# Tuning a nanobody against a DUF6881 domain

A surface that mixes carboxylates with aromatic and aliphatic side chains poses a double problem: a binder must cover the greasy parts while compensating the charged groups it strips of water. This site on a DUF6881 domain-containing protein from Gammaproteobacteria was such a surface.

Target sequence: MQYLKIKWLHEFEDEPVLIYSELTDDRSEIRKVEVFPNGDYGYAYDGGIKGTTQLSETPLPTEQEIASDPQFEPRVIAKEEFNGVWEKAVSS

Starting nanobody: EVQLVESGGGVVQPGGSLRLSCAASGFTFSYYVMIWYRQAAGIERELIARISRAGNANYVDSVKGRFTISRDNSENTMYLQMNSLRAEDTGLYYCAKNRSPDFYSNEGLIWGQGTLVTVSS

The two are predicted to dock like this:
């Protein structure tokens, strides 16, 4: 399992500014949290979604490939950081 | 497979109007932020407008107030209404889809083939 935090730089008021992903070893996304500009959360997993958030339809590319688009700033994070934001998202 | 097909380009005089369409297939259109780019001869493609999943628009300064992006999720179609056209608006206009984390530089954005807009007197 690998965990990412991706900052998305944009000026929309209704698209996420932070995206957290839990990835399998082949980089298939199995949990996602989106954090919106107003502090709201969206989330997705195998059993359902909240809001507009959807699991990626394809395996994620590498962090280097993601970062080649300057609007995205990916970072590998610990499982504990992902689980912390997940608990906040599902309890909100 | 994802397909994006632009249409509505043509030749128009300065001050005129055109409406471009982008027909989308092969993905759930309503889940994606959609984008218009343009490319003048000899320069790189530039982003000109984006539309969020809920229909909120962003524009670059050079088109703000003249161009309107919109979407019809029931028809899987995005539009670009272009008013007060100028010679510098001449170029190929492309639609593209972008949604983090689904977009990457090696694959790039998913692009259409483009529709040509020519503004000349």
């Amino acid at each position: 399992m690998q965990y990412l935090k991706i900052k998305w730089l944009h000026e929309f008021e209704d698209e996420p500014v932070l995206i957290y992903s839990e990835l399998t070893d082949d980089r298939s996304e199995i949990r996602k949290v989106e954090v919106f500009p107003n502090g709201d959360y969206g989330y997705a997993y195998d059993g359902g979604i909240k809001g507009t958030t959807q699991l990626s339809e394809t395996p994620l590319p590498t962090e280097q490939e993601i970062a080649s688009d300057p609007q995205f700033e990916p970072r590998v994070i610990a499982k504990e950081e992902f689980n912390g934001v997940w608990e906040k998202a599902v309890s909100s | 497979e994802v397909q994006l097909v632009e249409s509505g380009g043509g030749v128009v005089q300065p001050g005129g109007s055109l409406r471009l369409s982008c027909a989308a297939s092969g993905f759930t259109f309503s889940y994606y932020v959609m984008i218009w780019y343009r490319q003048a001869a000899g320069i790189e493609r530039e982003l000109i407008a984006r539309i969020s999943r809920a229909g909120n628009a962003n524009y670059v300064d050079s088109v703000k107030g003249r161009f309107t992006i919109s979407r019809d999720n029931s028809e899987n179609t995005m539009y670009l209404q272009m008013n007060s056209l100028r010679a510098e608006d001449t170029g190929l206009y492309y639609c593209a889809k972008n949604r983090s984390p689904d977009f990457y530089s090696n694959e790039g954005l998913i692009w259409g083939q483009g529709t040509l807009v020519t503004v000349s007197s």

All structures here, and all gains, losses and ties, were computed rather than measured. Numbering runs sequentially along each chain and follows no antibody scheme. Each round altered the parent, meaning the best nanobody so far.

At the start, CDR1 met the target's Gln54, CDR2 lay along the target loop bearing Phe12, Asp14 and Glu15, and CDR3 reached across the target's Trp8, Leu60, Pro61 and Ile66.

## Round 1: glycine for Asn56, tyrosine for Ser100

With glycine in place of Asn56 and tyrosine in place of Ser100, predicted affinity improved greatly. In CDR3, the serine had rested against the target's Trp8 alone. Tyrosine covered target residues Trp8, Ile19 and Phe72 and hydrogen-bonded to Lys32 and Glu34, a natural fit for a ring with a polar tip. In CDR2, glycine gave up a hydrogen bond to the target's Asp14. The changes were not separated, and both were carried forward.

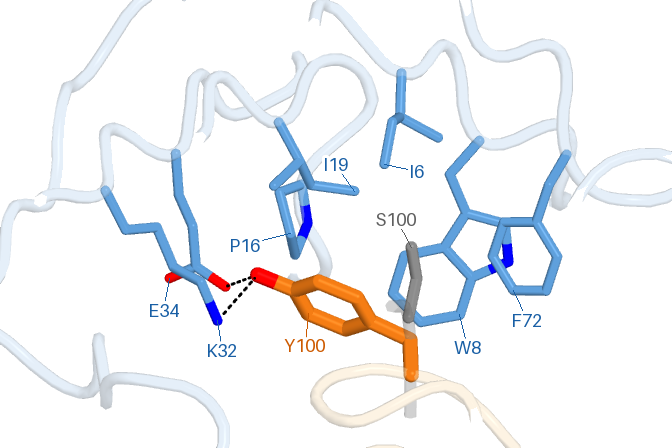
Tyrosine (new, orange) in place of Ser100 (old, gray), with target residues in blue, including Trp8, Ile19, Lys32, Glu34 and Phe72. Throughout, dashed lines are the polar contacts of just the one model drawn; a bond that most other predictions lack is treated as absent in the text.

## Round 2: phenylalanine for Ile51, serine for Asn58

Phenylalanine in place of Ile51, with serine in place of Asn58, was predicted to reduce affinity sharply. In the parent's CDR2, Asn58 lay against the target's Phe12 and Ile51 grazed it. Neither replacement kept a lasting contact. The nanobody shifted, and its Val33 and Ser52 also left that ring, suggesting that the seating of the whole loop had suffered.

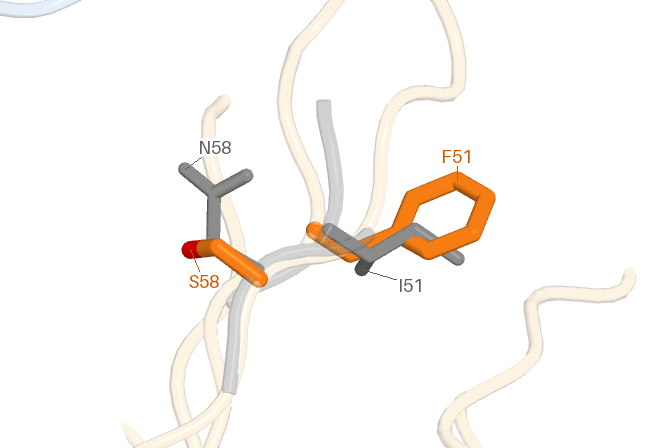
Phenylalanine in place of Ile51 and serine in place of Asn58, with the old binder laid onto the new pose and no target residue near enough to draw.

## Round 3: serine for Thr28, tyrosine for Pro101

The computed effect on binding of serine in place of Thr28 and tyrosine in place of Pro101 was unfavorable. Serine preserved CDR1's hydrogen bond to the target's Glu57. Where proline had made only glancing contact, tyrosine pressed against the target's Lys32, Gln54 and Ser56. However, Arg99 lost the target's Asp69 and Tyr100 lost its bond to target Lys32, so the new ring may have unsettled its CDR3 neighbors.

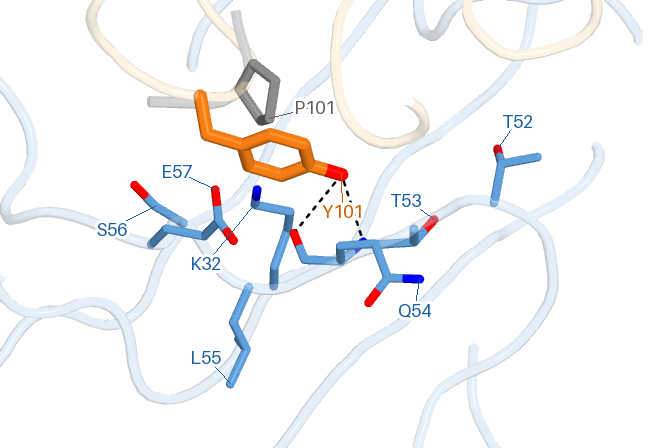
Tyrosine in place of Pro101, near target Lys32, Gln54 and Ser56.

## Round 4: serine for Gly56, leucine for Arg99

With serine in place of Gly56 and leucine in place of Arg99, modelled affinity was about unchanged. Serine added a hydrogen bond to the target's Asp14. Arginine had formed a salt bridge with target Asp69 and a hydrogen bond to the backbone of target Glu65, whereas leucine simply leaned on target Asp69 and Phe72. The effects may have cancelled or both been small, and the parent stayed.

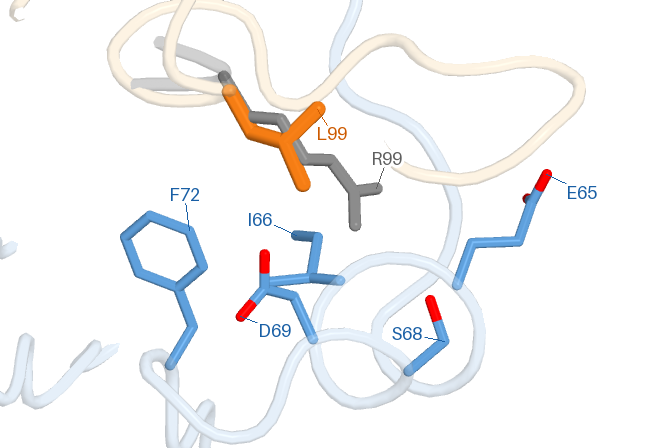
Leucine in place of Arg99, near target Glu65, Asp69 and Phe72.

## Round 5: aspartate for Arg53, tyrosine for Gly56

Aspartate in place of Arg53, with tyrosine in place of Gly56, was predicted to weaken binding severely. The variant could not be placed reliably on the target. Arg53 in CDR2 had paired with the target's Glu15 and Glu34, so an acid there plausibly turned attraction into repulsion, although the bulky tyrosine may have contributed.

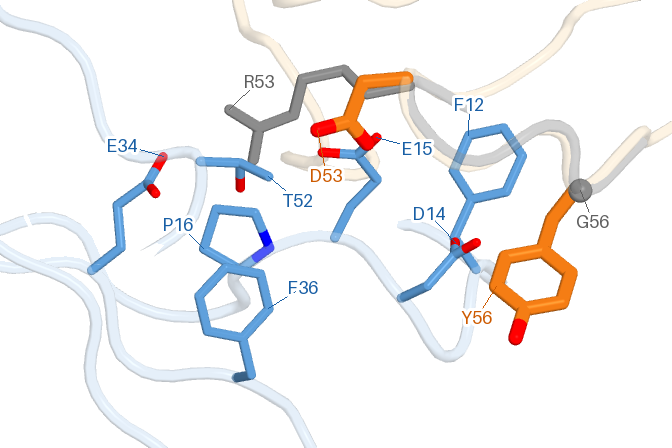
Aspartate in place of Arg53 and tyrosine in place of Gly56, laid onto the parent's pose near target Phe12, Asp14, Glu15 and Glu34.

## Round 6: glycine for Arg99

For glycine in place of Arg99, the computed effect on binding was favorable. The salt bridge to target Asp69 and the bond to target Glu65 disappeared, and glycine only brushed the target's Phe72. The contacts did not explain the gain; perhaps a freer backbone let CDR3 settle more comfortably. This variant became the parent.

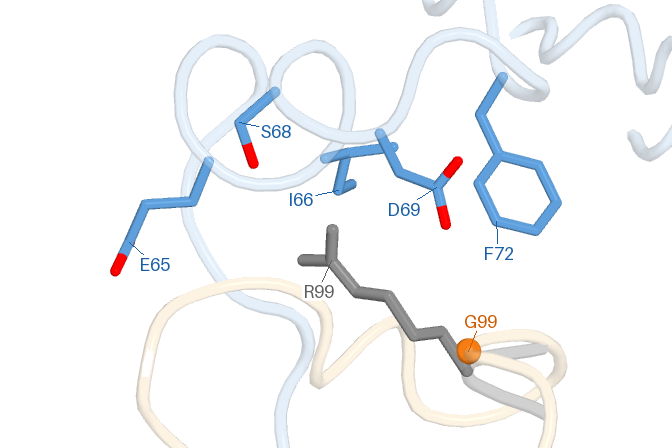
Glycine in place of Arg99, near target Glu65, Asp69 and Phe72.

## Round 7: aspartate for Tyr100

Predicted affinity fell steeply with aspartate in place of Tyr100. Aspartate made a salt bridge to the target's Lys32 but abandoned its Trp8, Ile19 and Phe72. The nanobody moved, drawing Phe103 off the target's Pro61 and Ile66. New polar contacts were apparently poor compensation for the lost hydrophobic burial.

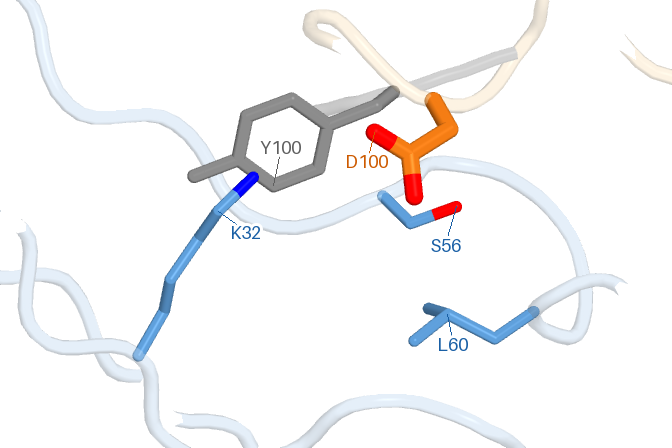
Aspartate in place of Tyr100, with the old binder laid onto the new pose, near target Lys32, Ser56 and Leu60.

## Round 8: tryptophan for Phe103

Tryptophan in place of Phe103 was predicted to reduce affinity greatly. This CDR3 phenylalanine occupied a hydrophobic patch formed by the target's Ile6, Leu60, Pro61, Ile66 and Phe72. Tryptophan kept those partners and added target Ile19. Yet Thr28 and Tyr31 lost the target's Glu57, while the nanobody's Asp102 bonded to that glutamate's backbone, bringing like charges together. The larger ring seemed to fit only at a cost elsewhere.

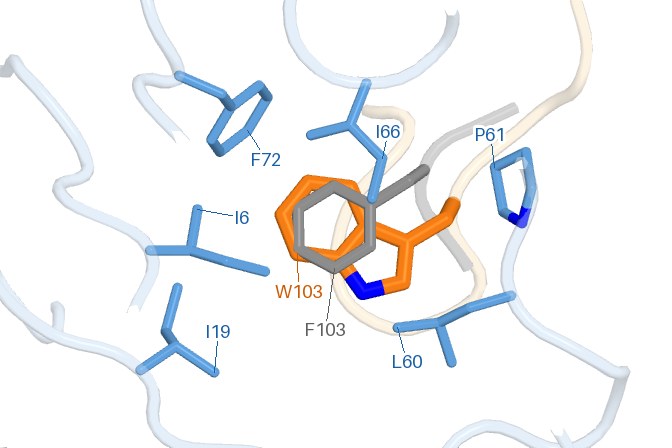
Tryptophan in place of Phe103, among target Ile6, Ile19, Leu60, Pro61, Ile66 and Phe72.

## Round 9: phenylalanine for Arg53

The modelled effect on binding of phenylalanine in place of Arg53 was strongly unfavorable. The salt bridges to the target's Glu15 and Glu34 vanished, along with a backbone hydrogen bond to the former, and the ring merely skimmed target Glu15 and Thr52. This single change suggested that bulk could not stand in for positive charge here.

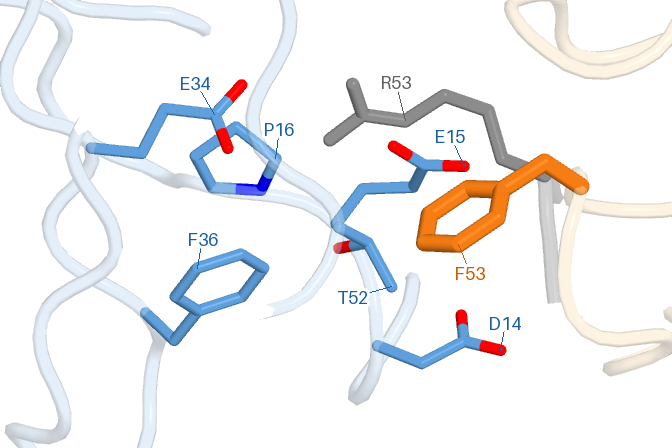
Phenylalanine in place of Arg53, near target Glu15, Glu34 and Thr52.

## Round 10: glutamate for Ser52, leucine for Ser105

With glutamate in place of Ser52 and leucine in place of Ser105, expected affinity dropped sharply. No trustworthy arrangement of the complex emerged. Ser52 in CDR2 had nestled against the target's Phe12 and Glu15 while hydrogen-bonding to its Asp14, whereas Ser105 in CDR3 had no regular partner. A longer, acidic side chain between target carboxylates was the likelier culprit, though it was not tested alone.

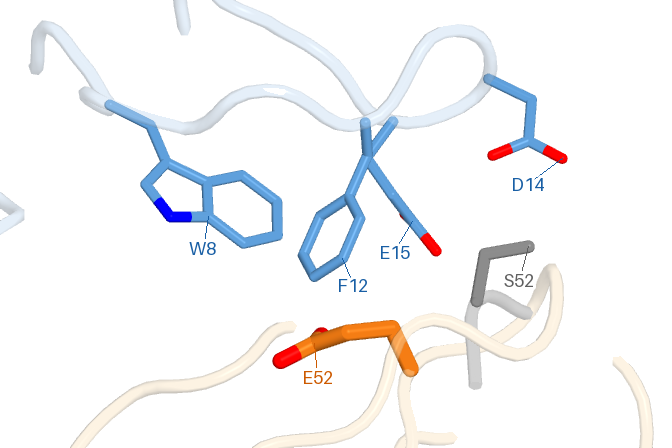
Glutamate in place of Ser52, near target Trp8, Phe12, Asp14 and Glu15.

## Round 11: histidine for Arg53, tyrosine for Phe103

Histidine in place of Arg53, with tyrosine in place of Phe103, was predicted to cut affinity heavily. The geometry was too uncertain for new contacts to be read. Histidine, shorter and mostly neutral, would struggle to reproduce arginine's salt bridges, and tyrosine would bring a hydroxyl to the hydrophobic patch. Either could have been responsible.

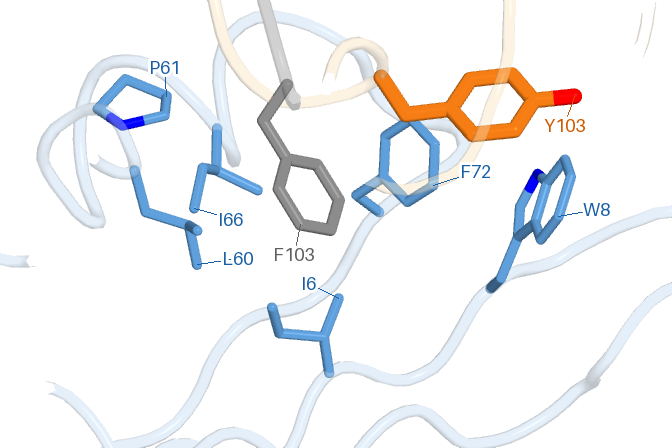
Tyrosine in place of Phe103, near target Ile6, Leu60, Pro61, Ile66 and Phe72.

## Round 12: isoleucine for Ser52, glycine for Phe103

Isoleucine in place of Ser52 and glycine in place of Phe103 had a very unfavorable computed effect on binding. Isoleucine still lay against the target's Phe12 and Glu15 but had no hydroxyl to offer its Asp14. Glycine withdrew from the hydrophobic patch altogether, and the nanobody shifted, rearranging its CDR1 contacts. The loss could not be divided between the changes.

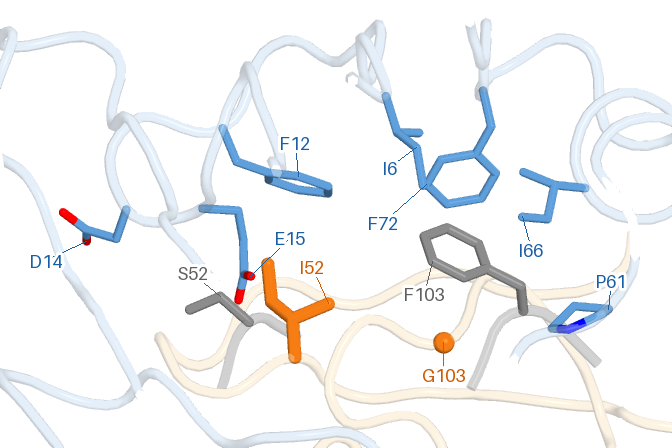
Isoleucine in place of Ser52 and glycine in place of Phe103, with target Phe12, Asp14, Glu15, Pro61, Ile66 and Phe72.

## Round 13: valine for Tyr100

Predicted affinity declined with valine in place of Tyr100. Valine retained contact with the target's Trp8, Ile19 and Phe72, which probably explained why it cost less than aspartate had. It could neither reach nor hydrogen-bond to the target's Lys32 and Glu34, implying that tyrosine's length and hydroxyl mattered too.

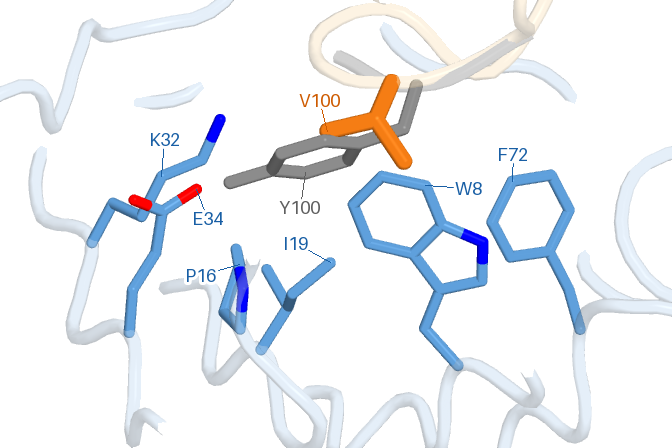
Valine in place of Tyr100, with target Trp8, Ile19, Lys32, Glu34 and Phe72.

## Round 14: leucine for Tyr31, isoleucine for Tyr100

Leucine in place of Tyr31, with isoleucine in place of Tyr100, was predicted to leave affinity far below the parent's. In CDR1, leucine still touched the target's Gln54 but lost the hydrogen bond to it and the contact with target Glu57. Isoleucine held only the target's Trp8 and Phe72. Contacts gained elsewhere evidently did not make up for removing both tyrosines.

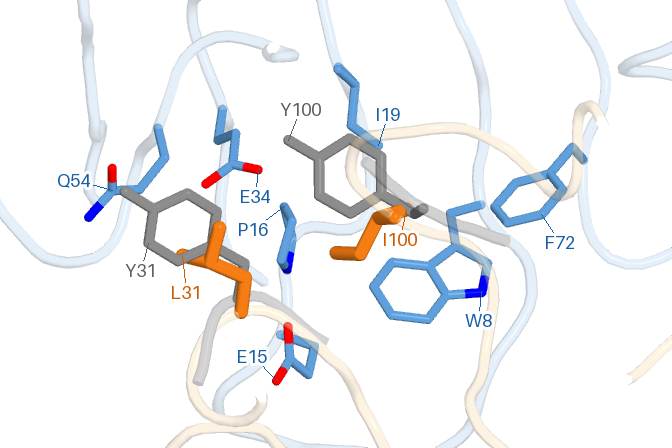
Leucine in place of Tyr31 and isoleucine in place of Tyr100, with target Trp8, Ile19, Glu34, Gln54 and Phe72.

## Round 15: serine for Gly56, histidine for Asn106

The computed effect on binding of serine in place of Gly56 and histidine in place of Asn106 was favorable. Serine again hydrogen-bonded to the target's Asp14, which glycine had only grazed. Position 106 in CDR3 had no persistent target contact before or after. Since the same serine had accompanied a tie in round 4, its bond could not take sole credit. Both changes passed into the parent.

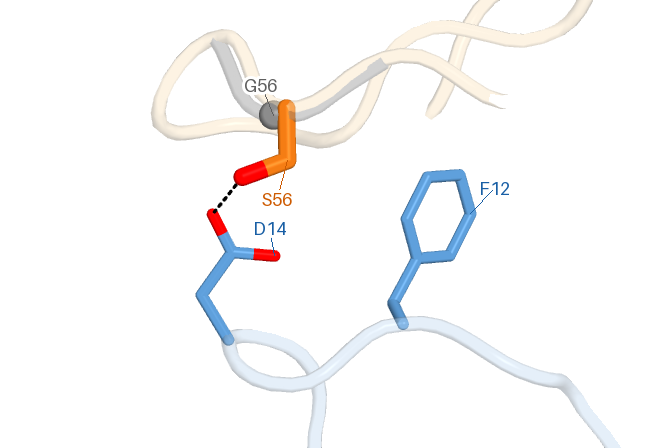
Serine in place of Gly56, beside target Phe12 and Asp14.

## Round 16: leucine for Asn98 and Phe103

With leucine in place of both Asn98 and Phe103, modelled affinity was much reduced. In CDR3, Leu98 traded a hydrogen bond to the target's Gln71 for contact with its Trp8. Leu103 stayed on the hydrophobic patch but no longer reached target Ile6, and Tyr100 lost its hold on target Lys32. Either change might have disturbed the loop.

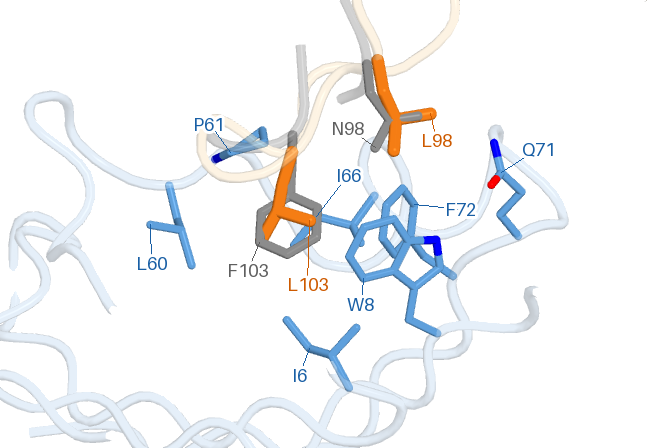
Leucine in place of Asn98 and Phe103, with target Ile6, Trp8, Leu60, Gln71 and Phe72.

## Round 17: threonine for Asn98

Threonine in place of Asn98 was predicted to weaken binding greatly. Though still polar, threonine lost the bond to the target's Gln71 and found no stable substitute. New contacts from Tyr32 to target Glu57 and from Tyr100 to target Pro16 did not offset this. Asparagine's amide probably supplied a reach and geometry that the shorter, branched side chain lacked.

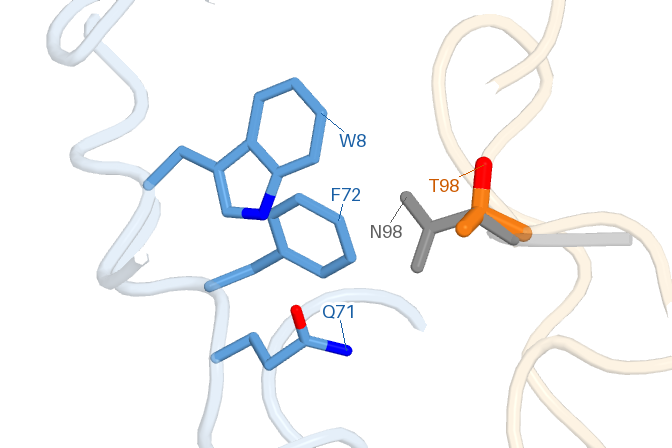
Threonine in place of Asn98, near target Trp8, Gln71 and Phe72.

## Round 18: aspartate for Ser56

For aspartate in place of the nanobody's Ser56, the predicted effect on binding was unfavorable. Aspartate settled against the target's Phe12, but the hydrogen bond to target Asp14 gave way to a close approach of negative charges. Repulsion was the simplest reading.

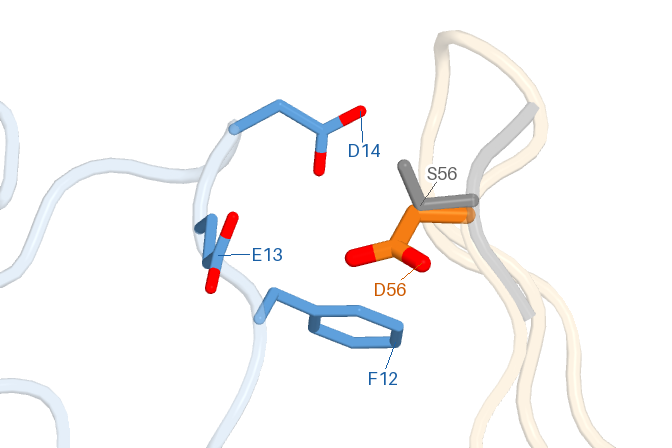
Aspartate in place of Ser56, beside target Phe12, Glu13 and Asp14.

## Round 19: lysine for Ser52

Computed affinity fell drastically with lysine in place of Ser52. The complex could not be modelled with any assurance. A positive charge might have seemed suited to the target's Asp14 and Glu15, but variants with glutamate, isoleucine or lysine here all fared badly. Although only lysine was tried alone, the pattern suggested a tight space suited to serine's small hydroxyl side chain.

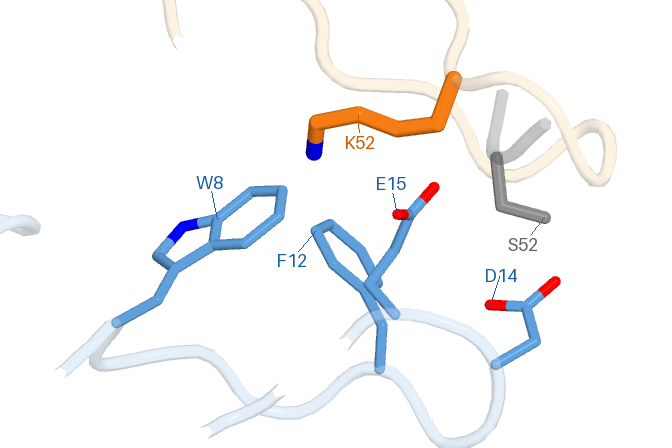
Lysine in place of Ser52, near target Trp8, Phe12, Asp14 and Glu15.

## The design with Ser56, Gly99, Tyr100 and His106

The best design came from round 15. Relative to the start, it carried serine in place of Asn56, glycine in place of Arg99, tyrosine in place of Ser100 and histidine in place of Asn106. It was predicted to bind far better, with a confidently modelled interface.

Final sequence: EVQLVESGGGVVQPGGSLRLSCAASGFTFSYYVMIWYRQAAGIERELIARISRAGSANYVDSVKGRFTISRDNSENTMYLQMNSLRAEDTGLYYCAKNGYPDFYSHEGLIWGQGTLVTVSS

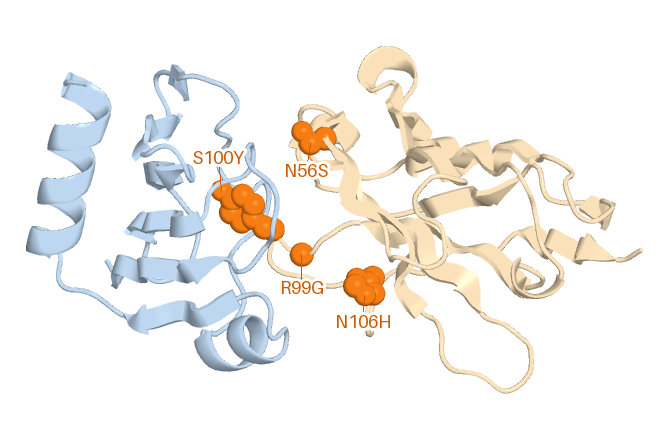
The final complex, with the target pale blue, the nanobody pale orange and side chains that differ from the start as orange spheres.

## What this target wants from a binder

The predictions favored a pair of aromatic anchors in CDR3. Tyr100 covered the target's Trp8, Ile19 and Phe72 while bonding to its Lys32 and Glu34, and aliphatic or acidic replacements fell short. Phe103 suited the patch around the target's Leu60, Pro61 and Ile66. Tryptophan there was much poorer despite touching more, and tyrosine, leucine and glycine each appeared only in losing pairs. Nearby, the models preferred Asn98 for the target's Gln71, and glycine over a salt-bridging arginine at position 99.

In CDR2, they favored a positive Arg53 against the target's Glu15 and Glu34, with small, neutral hydrogen-bond donors at positions 52 and 56 facing its Asp14. Val33, Arg50 and Asn58 flanked the target's Phe12, while Thr28 and Tyr31 held its Glu57 and Gln54, though none of these supporting residues was tested alone.

The predictions argued against putting acids beside the target's acidic loop, enlarging position 52, or trading well-fitted side chains for extra contacts that displaced their neighbors.